Side-chain substitutions in a minibinder against Planctomycetota ParB

Target, from the chromosome-partitioning protein ParB: MTSTKRKIEDLTSHLDESMGKRNEGLPLGLVPQFSPVPSPKDIGRQSVRGFGEVLLEQVVVDPTQPRTVFEPAEIERLAQSIRDKGQLQPIRVRWDSQLEKWAIIAGERRFRATQAAGLKSIQCYFHEGEISESEILEQQMIENLLREDLRPMEEANAYATLMKLNTWNGKQVASALRVSPSRVSRGLALLDLPQEMQQQIESGELPKSVAYELSKLPNEQQQWAAYAQKESQPLSVNNTRRKVKQRQGKAPIPRGVKQTFLTEGEWTVTVASKRKGNYHEIEEALLEALQEVRLRIDNNVHLG

Starting 78-residue minibinder: SMTPEDEAMLDELVARQVRQIAEMLHRVYLAEHARKSAAGRGDGRPPMTLDEYMEARAPPLQIIFVILYLKLKRLALQ

The site was largely helical. Binder helix 1 ran from target Ile8 and Leu15 to the acidic target residues Glu130 and Glu133, while helix 2 crossed a hydrophobic patch around target Ile142, Leu145 and Leu162. All structures and binding outcomes were computed predictions, unsupported by affinity measurements. Each step altered the working design, the best obtained so far; residues below are the binder's unless assigned to the target.

The first step, p.Met9Gln, p.Glu32Met and p.Pro60Ile, was predicted to destabilize the complex greatly. Met9 had rested against target Ile8, Glu32 had hydrogen-bonded to the backbone of target Glu133, and Pro60 had met target Glu138. The variant could not be placed reliably, leaving its contacts unknown.

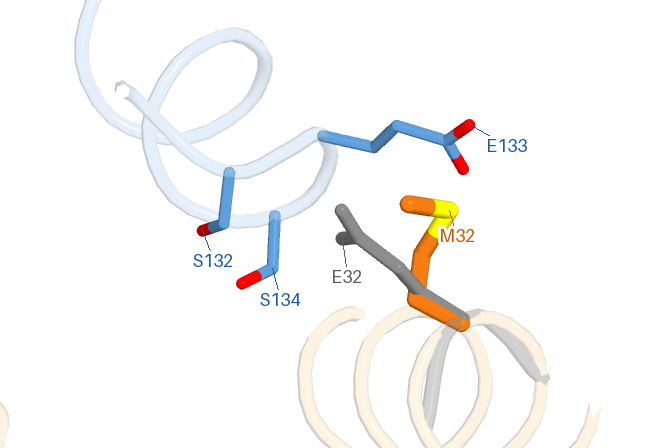
Overlay of p.Glu32Met, with the old side chain gray, the new one orange and target Ser132, Glu133 and Ser134 blue. These views use one predicted model apiece and draw its polar contacts as dashes; the description keeps to bonds found in a majority of the models.

Strong destabilization was also predicted for p.Lys36Val, p.Met54Gln and p.Phe65Glu. Only Lys36 had held a steady contact, a salt bridge to target Glu130 that valine cannot form. No dependable binding geometry emerged to test that explanation.

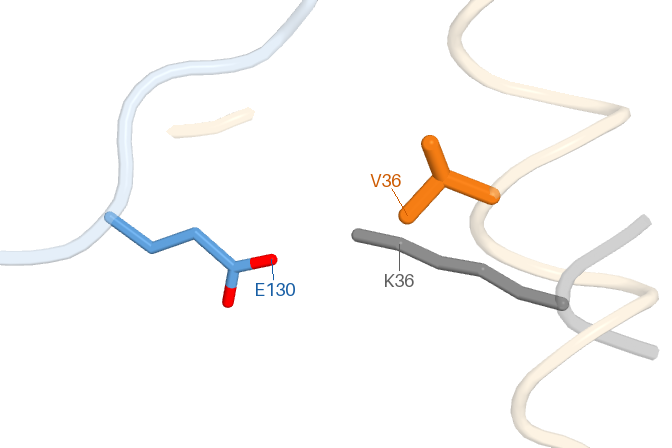
Overlay of p.Lys36Val beside target Glu130.

Combining p.Arg16Leu, p.Tyr29Asp and p.Arg57Asn left predicted stability about the same, and the step was not retained. Arg16 had paired with target Asp16, and Arg57 with target Glu135 and Glu138, whereas all the new side chains merely grazed the surface. These salt bridges therefore appeared dispensable.

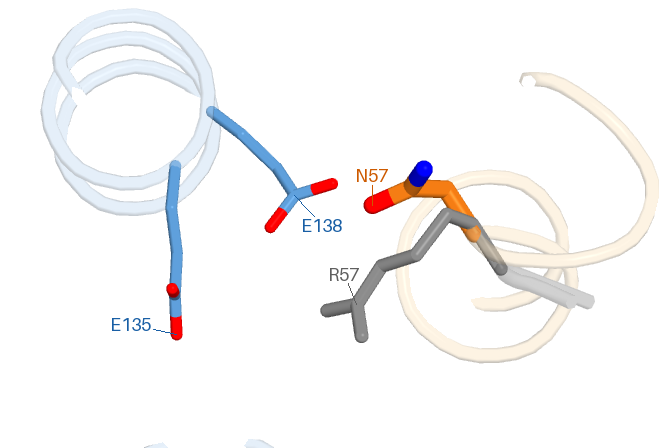
Substitution p.Arg57Asn with target Glu135 and Glu138.

Together, p.Gln20Ile, p.Arg57Lys and p.Arg74Asn were predicted to destabilize the complex. Position 20 lost contact with target Met19, while Lys57 still paired with target Glu135. Arg74 had formed a salt bridge with target Glu154 and a hydrogen bond to the backbone of target Asp149; the shorter, neutral asparagine engaged only the glutamate, a plausible cost.

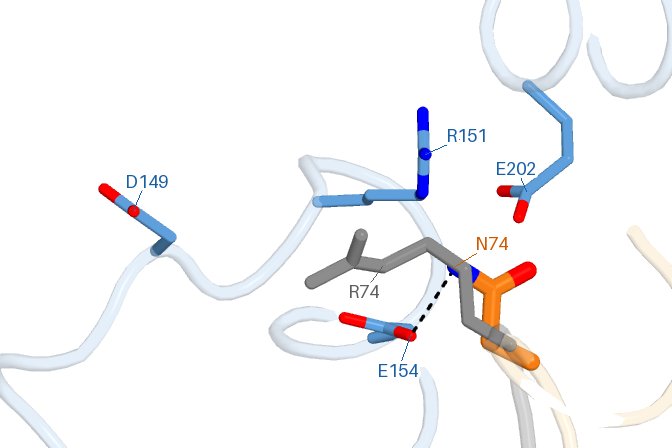
Substitution p.Arg74Asn among target Asp149, Arg151 and Glu154.

With p.Gln17Glu, p.Tyr29Phe and p.Leu70Met, the predicted destabilization was large. Gln17 had lain against target Leu15 and Met19, where a charge might be unwelcome, and Leu70 against target Asn157 and Ala158. The variant's position was too uncertain to identify a cause.

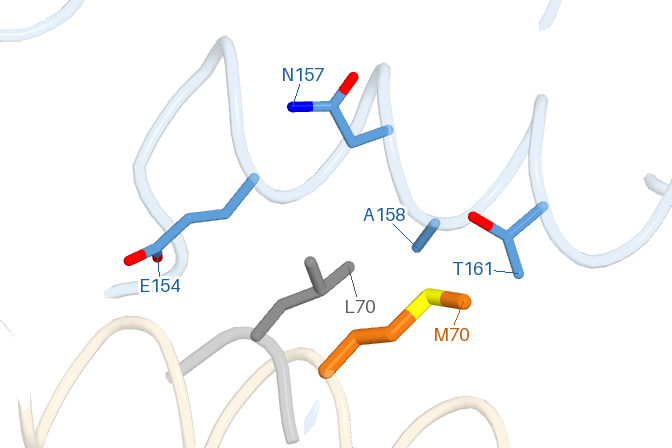
Overlay of p.Leu70Met near target Asn157, Ala158 and Thr161.

The set p.Glu5Lys, p.Tyr53Glu and p.Pro60Gln was predicted to destabilize the complex severely. The binder shifted, position 53 lost its hydrogen bond to target Ser134, and Gln60 only brushed target Glu138, where proline had packed. Position 5 remained unengaged. Placing a carboxylate near an acidic surface, or removing a rigid proline, may have contributed.

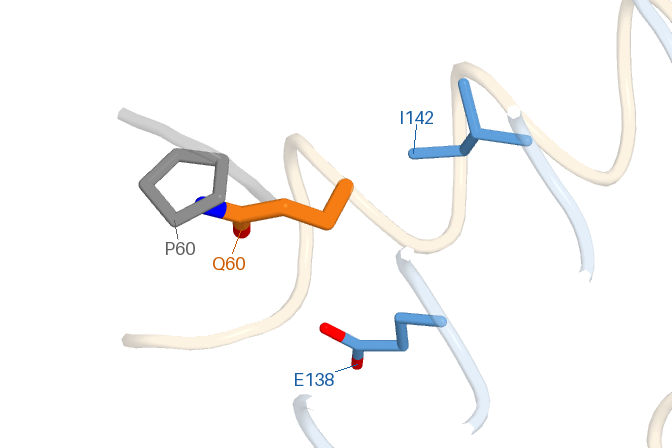
Substitution p.Pro60Gln beside target Glu138 and Ile142.

Next, p.Met9Phe, p.Ala15Leu and p.Arg74Lys destabilized the modelled complex. The binder moved, Phe9 lost methionine's packing against target Lys5, Ile8 and Glu9, and Leu15 scarcely reached target Arg22. Lys74 preserved the charge but neither the salt bridge nor the backbone hydrogen bond, suggesting that arginine's broad guanidinium group mattered.

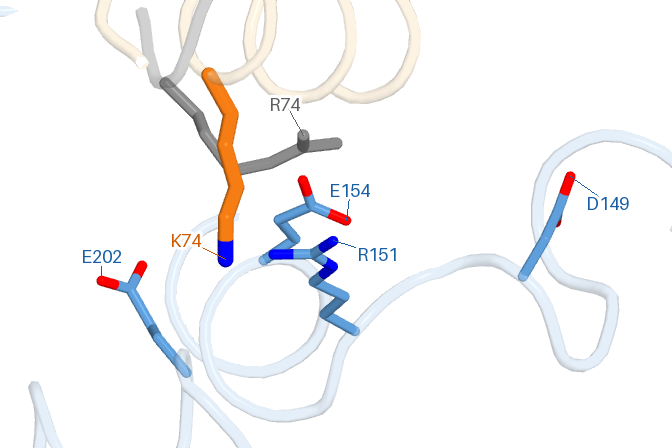
Substitution p.Arg74Lys with target Asp149, Arg151 and Glu154.

Introducing p.Arg19Gln, p.Gln20Asn and p.Leu61Glu was predicted to destabilize the complex sharply, and no trustworthy arrangement was found. Gln20 had touched target Met19, but neither Arg19 nor Leu61 had a stable partner on the target, so the contacts explained little.

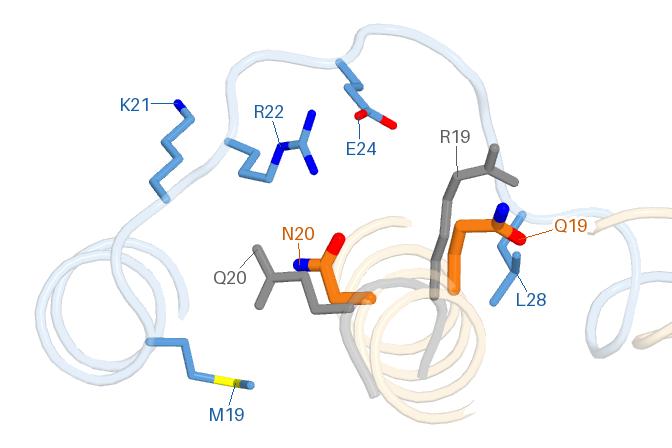
Overlay of p.Gln20Asn and p.Arg19Gln near target Met19, Lys21 and Arg22.

For p.Arg19Phe, p.Gln20Arg and p.Tyr53Phe, the prediction was essentially unchanged, and the substitutions were not kept. Phe19 gained packing against target Leu26 and Pro27, while Arg20 added a salt bridge to target Asp16 and a hydrogen bond to the backbone of target Gly20. Phe53 lacked the hydroxyl that had bonded to target Ser134, so gains and losses may have cancelled.

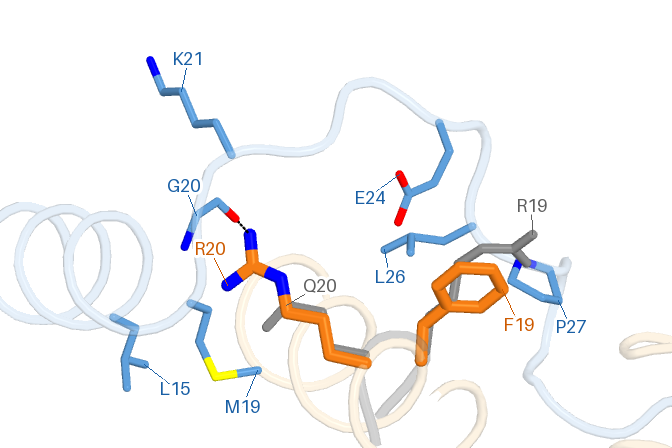
Substitutions p.Gln20Arg and p.Arg19Phe with target Met19, Gly20, Leu26 and Pro27.

The step comprising p.Phe65Ile, p.Lys71Val and p.Leu77Gln was predicted to be roughly neutral. Lys71 had bonded to the backbone of target Leu145 and leaned on target Leu150; valine instead met target Asp149, an apparently tolerable exchange. Positions 65 and 77 were peripheral. The starting sequence remained the working design.

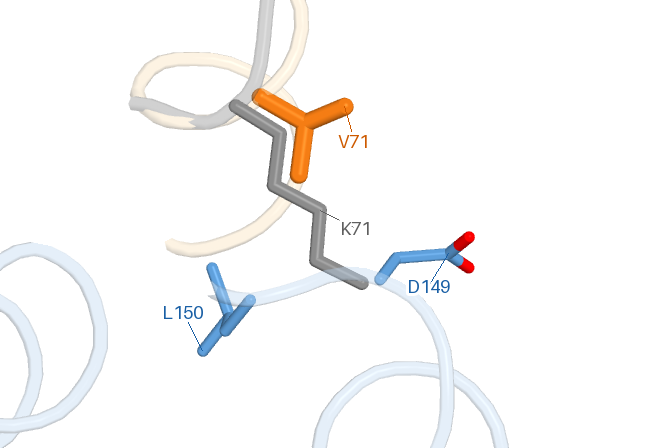
Overlay of p.Lys71Val beside target Asp149 and Leu150.

Substitutions p.Tyr29Phe, p.Glu32His and p.Arg35Val brought a large predicted destabilization, with no reliable placement of the binder. Tyr29 had hardly touched the target, but Glu32 and Arg35 had held target Glu133 by its backbone and carboxylate, respectively. Disturbing that grip was a possible cause.

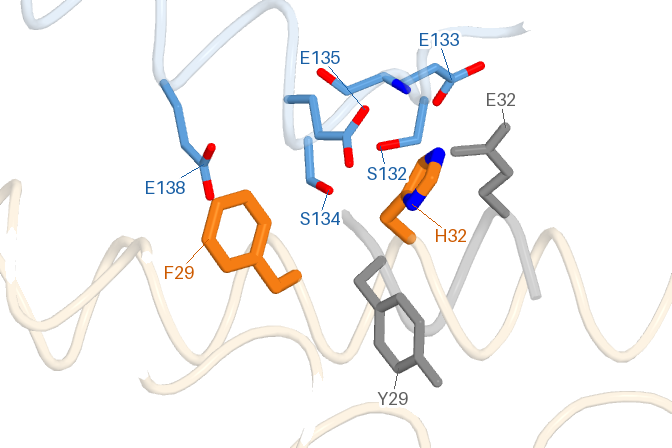
Overlay of p.Glu32His and p.Tyr29Phe near target Ser132, Glu133 and Ser134.

The combination p.Arg19Gly, p.Met24Gln and p.Ile64Met was predicted to stabilize the complex and entered the working design. Met64 kept isoleucine's contacts with target Met141, Ile142 and Leu145 and also reached target Glu138, perhaps because a longer, unbranched side chain followed the surface better. Position 24 switched from target Met141 to target Asn23, and position 19 stayed free. Individual contributions could not be separated.

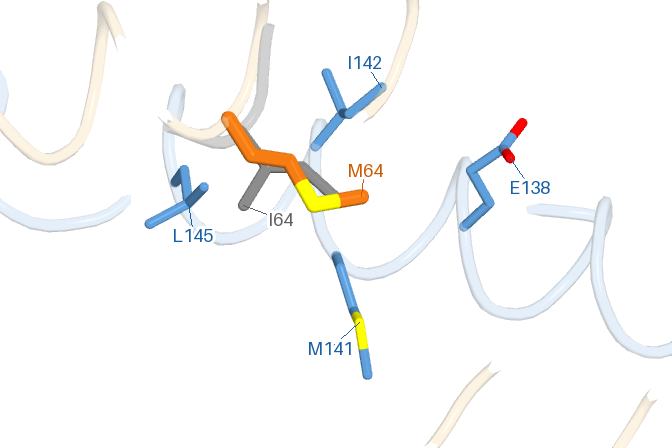
Substitution p.Ile64Met among target Glu138, Met141, Ile142 and Leu145.

On this background, p.Arg35Asn, p.Arg74His and p.Gln78Asp were predicted to destabilize the complex and were discarded. In the shifted binder, His74 hydrogen-bonded to target Arg151 and Asp78 formed a salt bridge with it. These gains apparently failed to offset the arginines' lost salt bridges to target Glu133, Asp149 and Glu154.

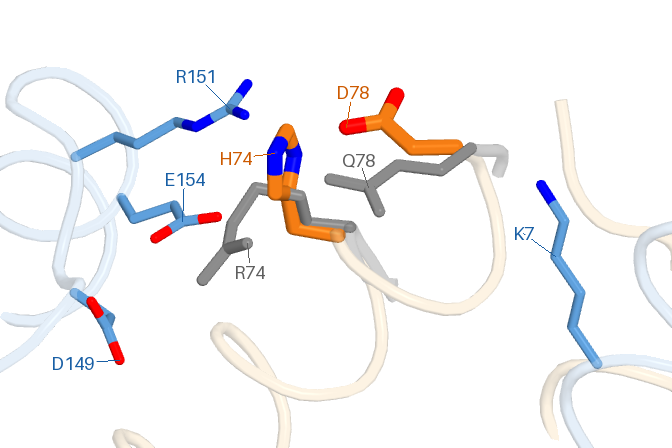
Substitutions p.Arg74His and p.Gln78Asp with target Lys7, Asp149, Arg151 and Glu154.

Adding p.Glu12Arg, p.Met54Lys and p.Pro59Ile was predicted to stabilize the complex greatly, and all were carried forward. Pro59 had lacked a steady contact, whereas isoleucine settled against target Trp168, whose indole ring suits an aliphatic partner. Positions 12 and 54 made no lasting contact before or after, although their added positive charge might have complemented acidic target surfaces. Replacing proline may also have regularized helix 2; none of these effects was isolated.

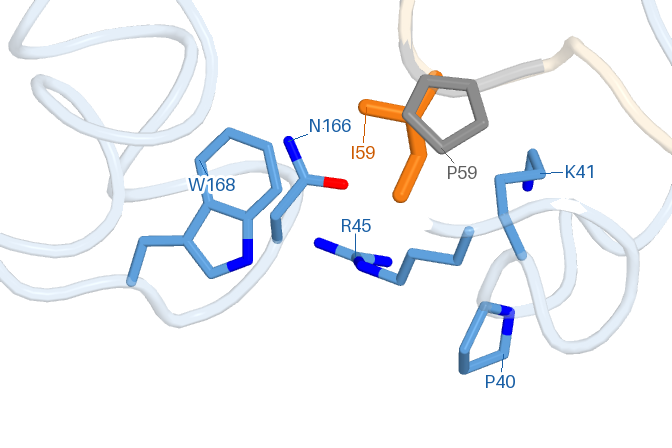
Overlay of p.Pro59Ile near target Asn166 and Trp168.

With p.Lys36Arg, p.Ile63Val and p.Ile67Met, the complex was predicted to be strongly destabilized. Lys36 had paired with target Glu130, Ile63 had nestled among target Ile142, Leu162, Ala176 and Leu177, and Ile67 had met target Leu145 and Leu146. These conservative changes may have spoiled a close fit, but no credible structure was available to show it.

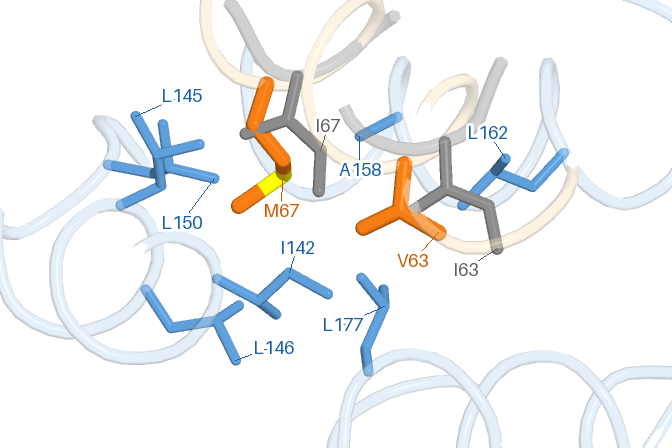
Overlay of p.Ile67Met and p.Ile63Val among target Ile142, Leu145, Leu146 and Leu162.

The best design thus carried p.Glu12Arg, p.Arg19Gly, p.Met24Gln, p.Met54Lys, p.Pro59Ile and p.Ile64Met. Its interface was modelled with confidence, and its complex was predicted to be far more stable than the starting one.

Final sequence: SMTPEDEAMLDRLVARQVGQIAEQLHRVYLAEHARKSAAGRGDGRPPMTLDEYKEARAIPLQIMFVILYLKLKRLALQ

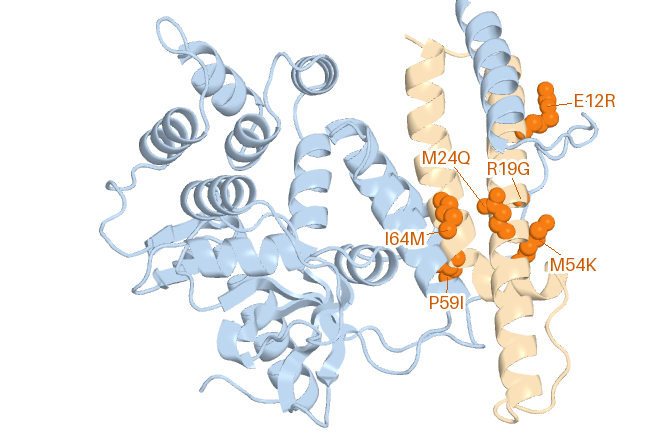
The final complex, with the target pale blue, the binder pale orange and substituted side chains as orange spheres.

Overall, the predictions favored a hydrophobic face on helix 2: Ile59 against target Trp168, flexible Met64 over target Met141 and Ile142, and branched Ile63 and Ile67 in the adjoining nonpolar patch. Helix 1 added nonpolar packing through Met9, Leu13, Ile21 and Leu25, of which only Met9 was varied. The favored polar anchors were Arg74 at target Asp149 and Glu154, and Glu32, Arg35 and Lys36 around target Glu130 and Glu133; Arg16, Arg57 and Lys71 seemed more replaceable. Although grouped substitutions left each attribution tentative, the predictions argued against replacing those anchors or Pro60, reshaping Ile63 and Ile67, or introducing glutamate at positions 17, 53, 61 or 65.